The starting design is a 64-residue helical minibinder that finds no settled position on its target, a flavin-nucleotide-binding protein from Levilactobacillus. All structures and binding effects described here are computed predictions, not measurements.

The target sequence is: MHQPQSAVTDFTQIRHFIQDGHVLNLALNNGTYPYVVPVNYGYIFDSDQTLHLYVHGAPVGQKRDLIAHDPHVAFSIVADQAFEHSANSCTYWFKSVLGTGLATLLTDRPAKELALQRLLQHEAGDQAHLDLSGKNLDHLGAIRIDVTHLTAKQHQPQS

The starting binder is: MEEVRRRIRELGEEFISNPEVRESFLGFAEDFAKDIDKKPPEEREEDIALLFGLLYSYYVEDDF

Modelled complex:
């Protein structure tokens, strides 16, 4: 694999990889062995192109306990993954993003609402909206990951 | 109204194995079920779909 040709540094392409993914593998510090958990996510790119990821789930659990002790996380997103095999060839196709970030357990209502809406908009489109006014959000365990570094890579079929 | 609640509970029991997590989601979803029942039927399916999309997010992280 030729390193310059496989690396993706174009912001527009990286944004598309984030949009095309559905599952983020979240890696958390857990002492001897890391803890890795798949999550669905929402996202925002800030005006300075900083990536923020949003995760929701239960208000309790191991993921949340580990973040409370150490907010440093890593993640991967893979999209368009396929394997092709012929008599003389094997090839993997993929788009991938690797990153690091700082995780925050969200506790205030506006932050939880944003996290939920961004998740829905990622999966169902920018016009997706669920009216959260008046709803009890205490059962929602929302997490924001502020990405500190990311790299992207692809291998796609020619033509 | 009773149909939406039944659908939510059935999927929660199927996809969320931890009982505390399941009841947490069902408590969250109860208020939405009431509001969905107030809408015309043609407007309900999008809200139901989005609510079940949130349920699937619990499933993908469910611990074994």
């Amino acid at each position: 694999m030729h390193q310059p040709q496989s690396a993706v540094t174009d912001f527009t392409q990286i944004r598309h990889f984030i949009q095309d993914g559905h599952v983020l593998n979240l890696a958390l510090n857990n002492g001897t062995y890391p803890y890795v958990v798949p999550v669905n996510y929402g996202y925002i790119f800030d005006s300075d192109q900083t990536l923020h990821l949003y995760v929701h789930g239960a208000p309790v659990g191991q993921k949340r306990d580990l973040i409370a002790h150490d907010p440093h996380v890593a993640f991967s997103i893979v999209a368009d993954q396929a394997f092709e095999h012929s008599a003389n060839s094997c090839t993997y196709w993929f788009k991938s993003v690797l990153g690091t970030g700082l995780a925050t357990l969200l506790t205030d209502r506006p932050a939880k609402e944003l996290a939920l809406q961004r998740l829905l908009q990622h999966e169902a489109g920018d016009q997706a909206h669920l009216d959260l006014s008046g709803k009890n959000l205490d059962h929602l365990g929302a997490i924001r990951i502020d990405v500190t570094h990311l790299t992207a890579k692809q291998h796609q079929p020619q033509s | 109204m009773e149909e939406v609640r039944r659908r939510i509970r059935e999927l929660g029991e199927e996809f969320i194995s931890n009982p505390e997590v399941r009841e947490s989601f069902l408590g969250f979803a109860e208020d939405f079920a009431k509001d969905i029942d107030k809408k015309p039927p043609e407007e309900r399916e999008e809200d139901i779909a989005l609510l079940f999309g949130l349920l699937y997010s619990y499933y993908v992280e469910d611990d074994f």

Each new design is made from, and compared with, the best so far, called the incumbent.

The first design combines Phe32Tyr in the binder's second helix with Leu54Thr and Tyr58Thr in its third. The bottom line is poorer predicted binding. Neither version docks convincingly, so contacts cannot explain the difference, and the starting design stays.

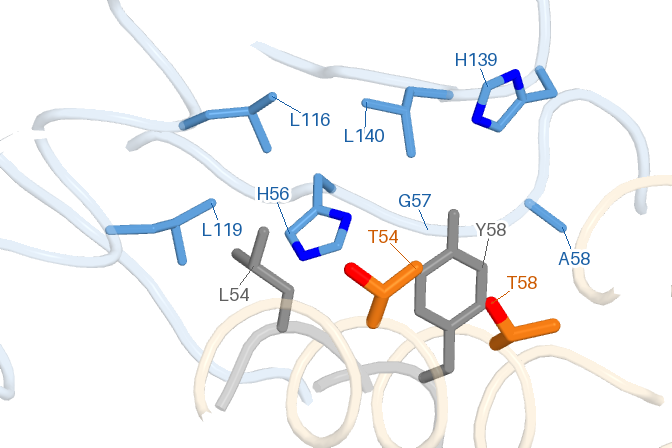
Tyr58Thr and Leu54Thr, with old side chains gray, new ones orange, and target residues including His56, Leu116 and Leu140 blue. In every panel, a dashed line is a polar contact in that particular model; the text follows the consensus of the predictions, so the two can differ.

With Tyr58Phe alone, the binder is predicted to hold the target more firmly. It now takes a definite position, with Phe58 against the target's Gly57, Ala58 and Leu140. Only a hydroxyl has been removed, which suggests that this nonpolar patch disfavors a buried polar group. This design becomes the incumbent.

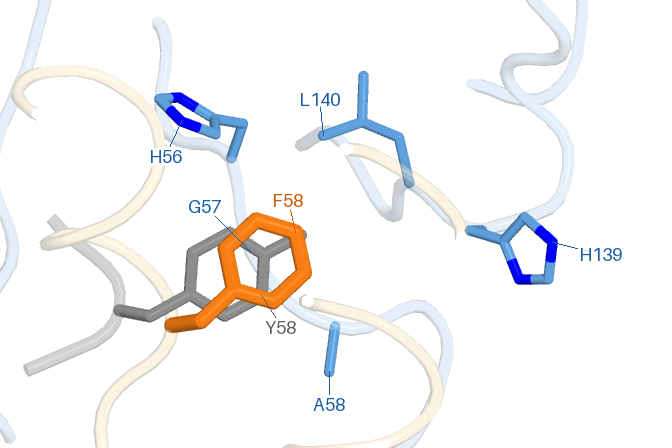
Tyr58Phe beside target Gly57, Ala58 and Leu140.

For Glu20Lys, Glu46Asn and Asp62Pro together, the computed change in binding is a decrease. The binder shifts: Asn46 reaches target Ala128 and Pro62 meets target Pro38, but position 20 leaves target Val60, and the second helix loses other contacts too. New contacts need not repay those given up, though no single substitution can be blamed.

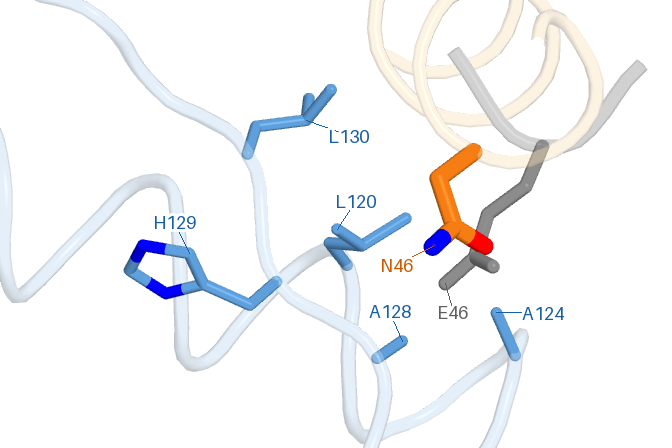
Glu46Asn near target Ala128 and Leu130, with the old binder laid onto the new pose.

The verdict on Phe58His is weaker predicted binding. The binder no longer has a reliable placement. Histidine keeps a ring but is smaller and more polar, so the patch around target Ala58 and Leu140 again seems to prefer plain hydrocarbon.

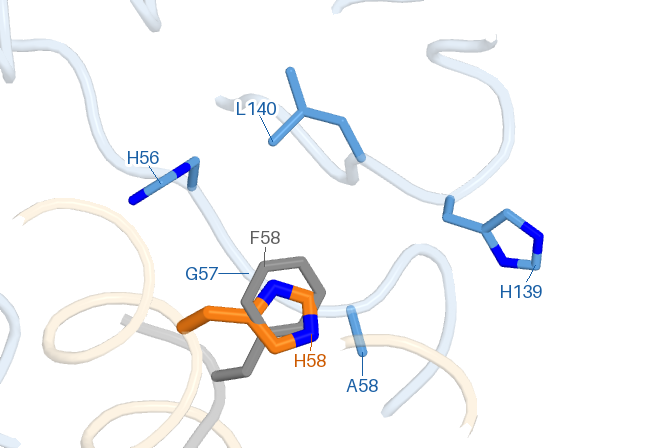
Phe58His beside target Gly57, Ala58 and Leu140.

With Phe32Gln, the modelled grip loosens. The binder's Phe32 lies against target Leu130, Leu132 and Lys135. Of these, glutamine keeps only Leu130, adding a hydrogen bond to the backbone of target Asp131. That bond probably cannot replace the ring's broad nonpolar surface.

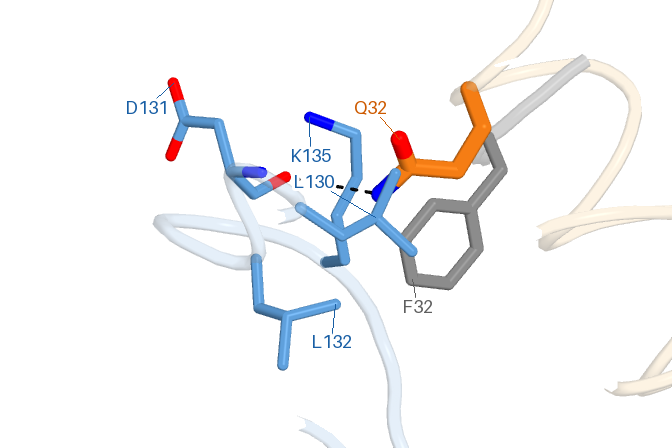
Phe32Gln among target Leu130, Asp131, Leu132 and Lys135.

For Tyr56Lys, in the third helix, predicted binding falls. Tyrosine only grazes target Asn40, whereas lysine forms a salt bridge with target Glu123; elsewhere, binder Ser24 leaves target Ala58. Charges must shed water to pair, which may be why the bridge brings no net benefit.

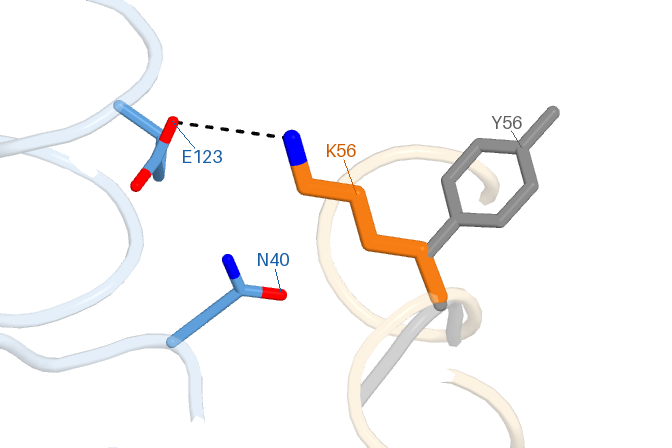
Tyr56Lys with target Asn40 and Glu123.

The upshot of Leu50Met is poorer computed binding. This third-helix position keeps target Leu120 but trades target Ala128 for Ala124. Although the same helix gains contacts farther along, the second helix loses some. The longer, more flexible methionine may seat the pair of helices less well.

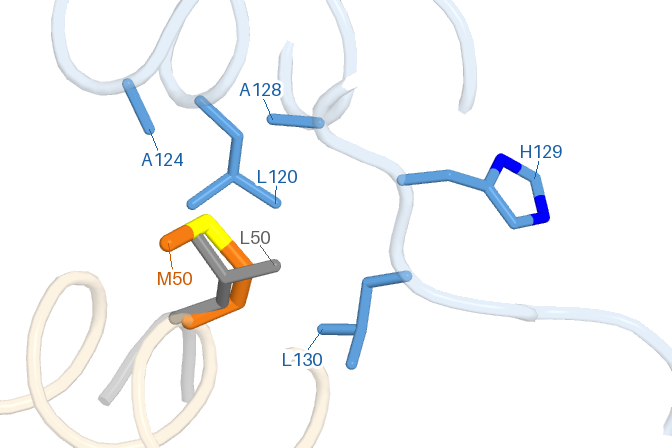
Leu50Met near target Leu120, Ala124 and Ala128.

With Ser57Thr, the binder is expected to hold less firmly. In the incumbent, this third-helix serine hydrogen-bonds to target Asn40 and rests on target His56; with threonine, the docking becomes uncertain. Both have a hydroxyl, so crowding by the added methyl is a likely cause.

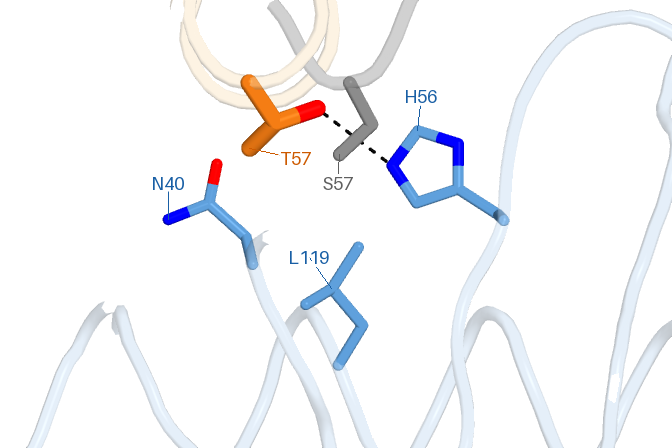
Ser57Thr beside target Asn40 and His56.

For Phe28Val, predicted binding drops sharply. Phenylalanine reaches from the second helix to target Leu116, Leu137 and Leu140, and without it no dependable complex emerges. Valine is also hydrophobic, but is probably too short to reach these leucines, and it suits helices less well.

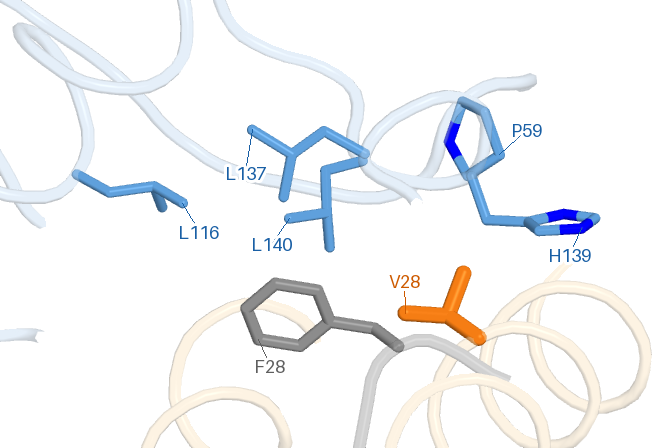
Phe28Val facing target Leu116, Leu137 and Leu140.

The bottom line on Leu51Pro is much poorer predicted binding. The leucine merely brushes target Leu130, yet the binder loses its defined position. Proline lacks the backbone amide hydrogen that helices use for hydrogen bonding, so the damage is plausibly to the third helix itself.

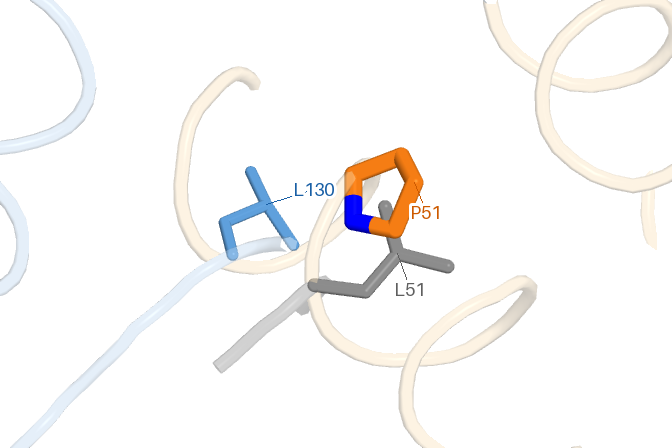
Leu51Pro next to target Leu130.

With Glu20Gln, Asp31Leu and Glu61Tyr, the modelled hold weakens. In the incumbent, Glu20 touches target Val60, Asp31 hydrogen-bonds to the backbone of target Asn136, and Glu61 forms a salt bridge with target Lys63. Replacing all three acids leaves no trustworthy docking. The polar links may matter, but their effects cannot be separated.

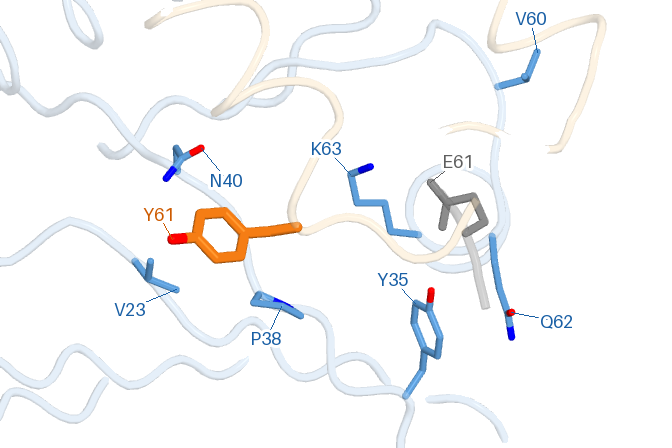
Glu61Tyr near target Val60 and Lys63, with the variant laid onto the earlier design's pose.

For Glu20Gln, Glu23Phe and Asp35Gly, all in the second helix, computed binding decreases. The placement is again unresolved. Binder Glu23 hardly meets target His139, but binder Asp35 pairs with target Lys135. Glycine removes that charge and tends to loosen helices, either of which could contribute.

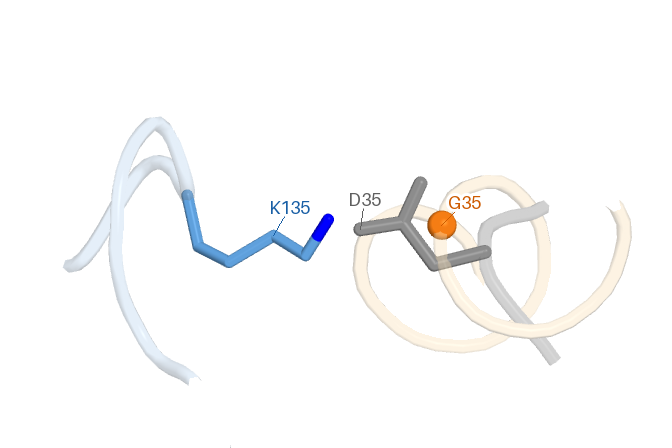
Asp35Gly beside target Lys135.

The result of Asp62Leu is weaker predicted binding. This aspartate, in the binder's terminal loop, only skims target Tyr35, yet with leucine the binder fails to settle. So faint a contact does not explain the loss. The incumbent still carries Tyr58Phe alone.

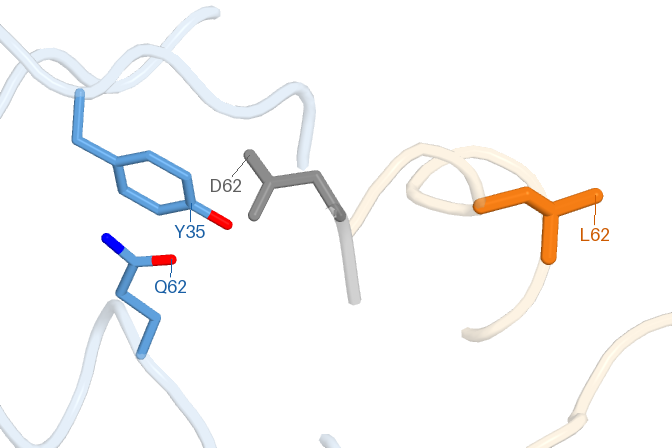
Asp62Leu near target Tyr35 and Gln62, with the variant laid onto the earlier design's pose.

With Val21Ala, Gly27Ala and Val60Leu, the binder is predicted to grip more firmly. Binder Val60 has no lasting partner, whereas the longer Leu60 reaches the target's nonpolar Val23, Pro38 and Val39. On the second helix, Ala27 settles against target His139, while Ala21 eases off target Ala58. The binder shifts, bringing its Glu46 to target Ala128 and the His129 backbone, and its Leu50 to target Leu130, at the cost of some second-helix contacts. Fuller packing and a helix steadied by alanine are both plausible reasons, but neither is tested alone. All three substitutions join Tyr58Phe in the new incumbent.

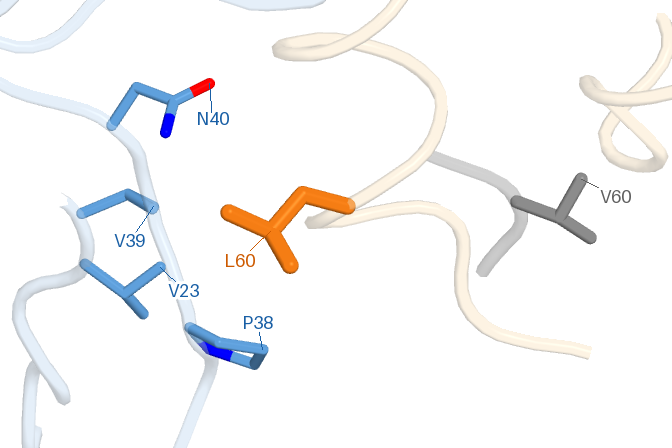
Val60Leu beside target Val23, Pro38 and Val39, with the old binder laid onto the new pose.

For Ser24Asn, Ala27Gln and Glu61Asp, expected binding declines. Asn24 and Gln27 both gain hydrogen bonds to target His139. Asp61 keeps the salt bridge with target Lys63, but loses glutamate's contact with target Gly57 and its hydrogen bond to the Ala58 backbone. Reach may matter here as well as charge, although binder Glu46 also loses its partners.

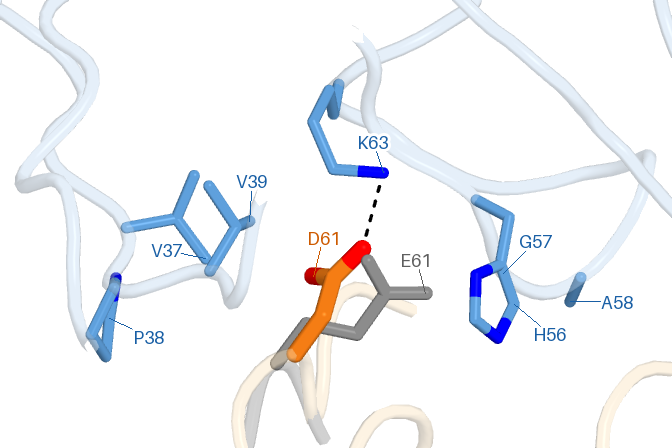
Glu61Asp near target Gly57, Ala58 and Lys63.

The verdict on Phe28Asp, Glu46Lys and Phe58Leu is far poorer predicted binding. No clear docking survives. Both rings that meet target Leu140 are gone, and the charge beside target Ala128 is reversed. Putting aspartate against a leucine is probably costly, though the blame may be shared.

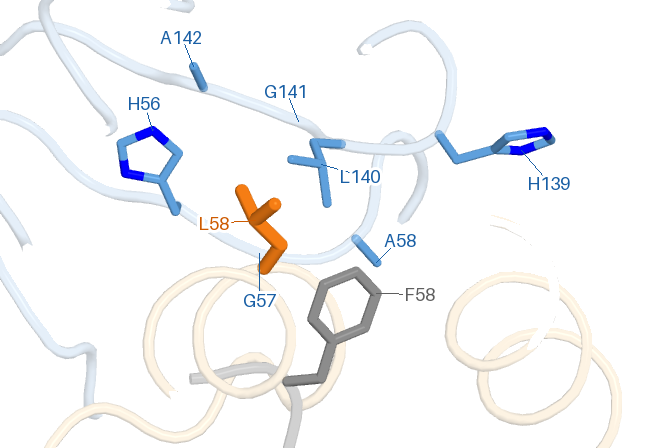
Phe58Leu near target Gly57, Ala58 and Leu140, with the variant laid onto the earlier design's pose.

With Leu50Ala, the modelled hold is much weaker. The incumbent's Leu50 leans on target Leu130, and trimming it leaves the binder without a secure placement. Alanine suits helices well, so lost hydrophobic bulk is the likelier cause.

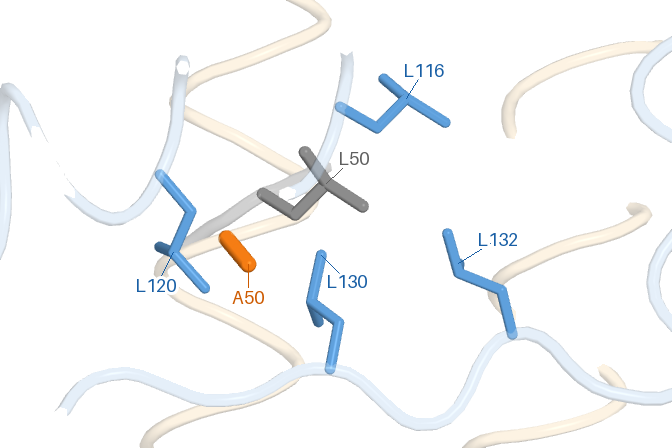
Leu50Ala among target Leu116, Leu120 and Leu130, with the variant laid onto the earlier design's pose.

For Phe64Arg, predicted binding rises sharply. Neither side chain, at the binder's C-terminus, makes a persistent contact with the target. Elsewhere, binder Glu46 and Asp47 gain target Leu130 and binder Leu50 gains target Leu116, while other contacts lapse, including binder Phe32 with target Leu132. Arginine may suit an exposed position better, but the contacts do not explain so large a gain. The substitution is kept.

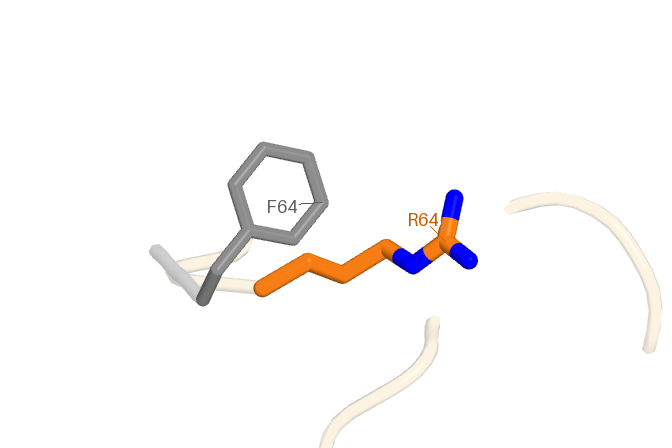
Phe64Arg, with no target residue close enough to be drawn.

That design is the best overall. It carries Val21Ala, Gly27Ala, Tyr58Phe, Val60Leu and Phe64Arg, has a confidently modelled interface, and is predicted to bind far better than the start.

Its sequence is: MEEVRRRIRELGEEFISNPEARESFLAFAEDFAKDIDKKPPEEREEDIALLFGLLYSFYLEDDR

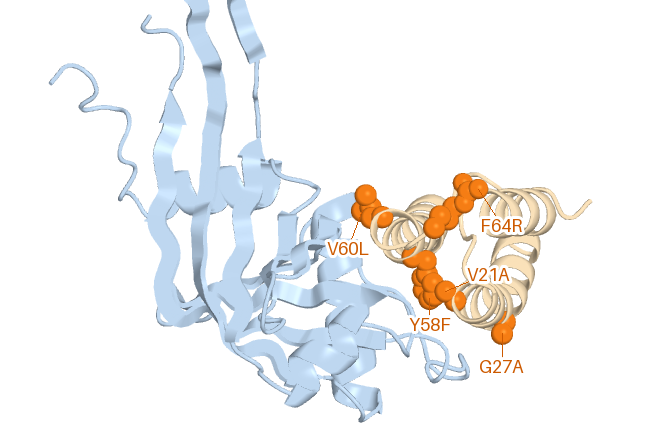
The whole final complex, with the target pale blue, the binder pale orange, and side chains that differ from the start as orange spheres.

The predictions favor a binder that lays two helices across the target's leucine-rich surface. They prefer phenylalanine at binder positions 28 and 58, both against target Leu140, and leucine at 50, against target Leu116, Leu120 and Leu130. Binder Phe32 is favored over glutamine. Binder Leu54, Leu60 and Ala27 extend the packing, though none is tested alone.

Around this core, the favored polar residues are a small Ser57 hydrogen-bonding to target Asn40 and, on less direct evidence, Glu61 and Asp35 pairing with target Lys63 and Lys135 respectively. Arginine is preferred to phenylalanine at binder position 64, for reasons that remain unclear. The predictions argue against shrinking the core side chains or making them polar, crowding position 57, putting proline inside the third helix, and giving up nonpolar packing for an extra hydrogen bond.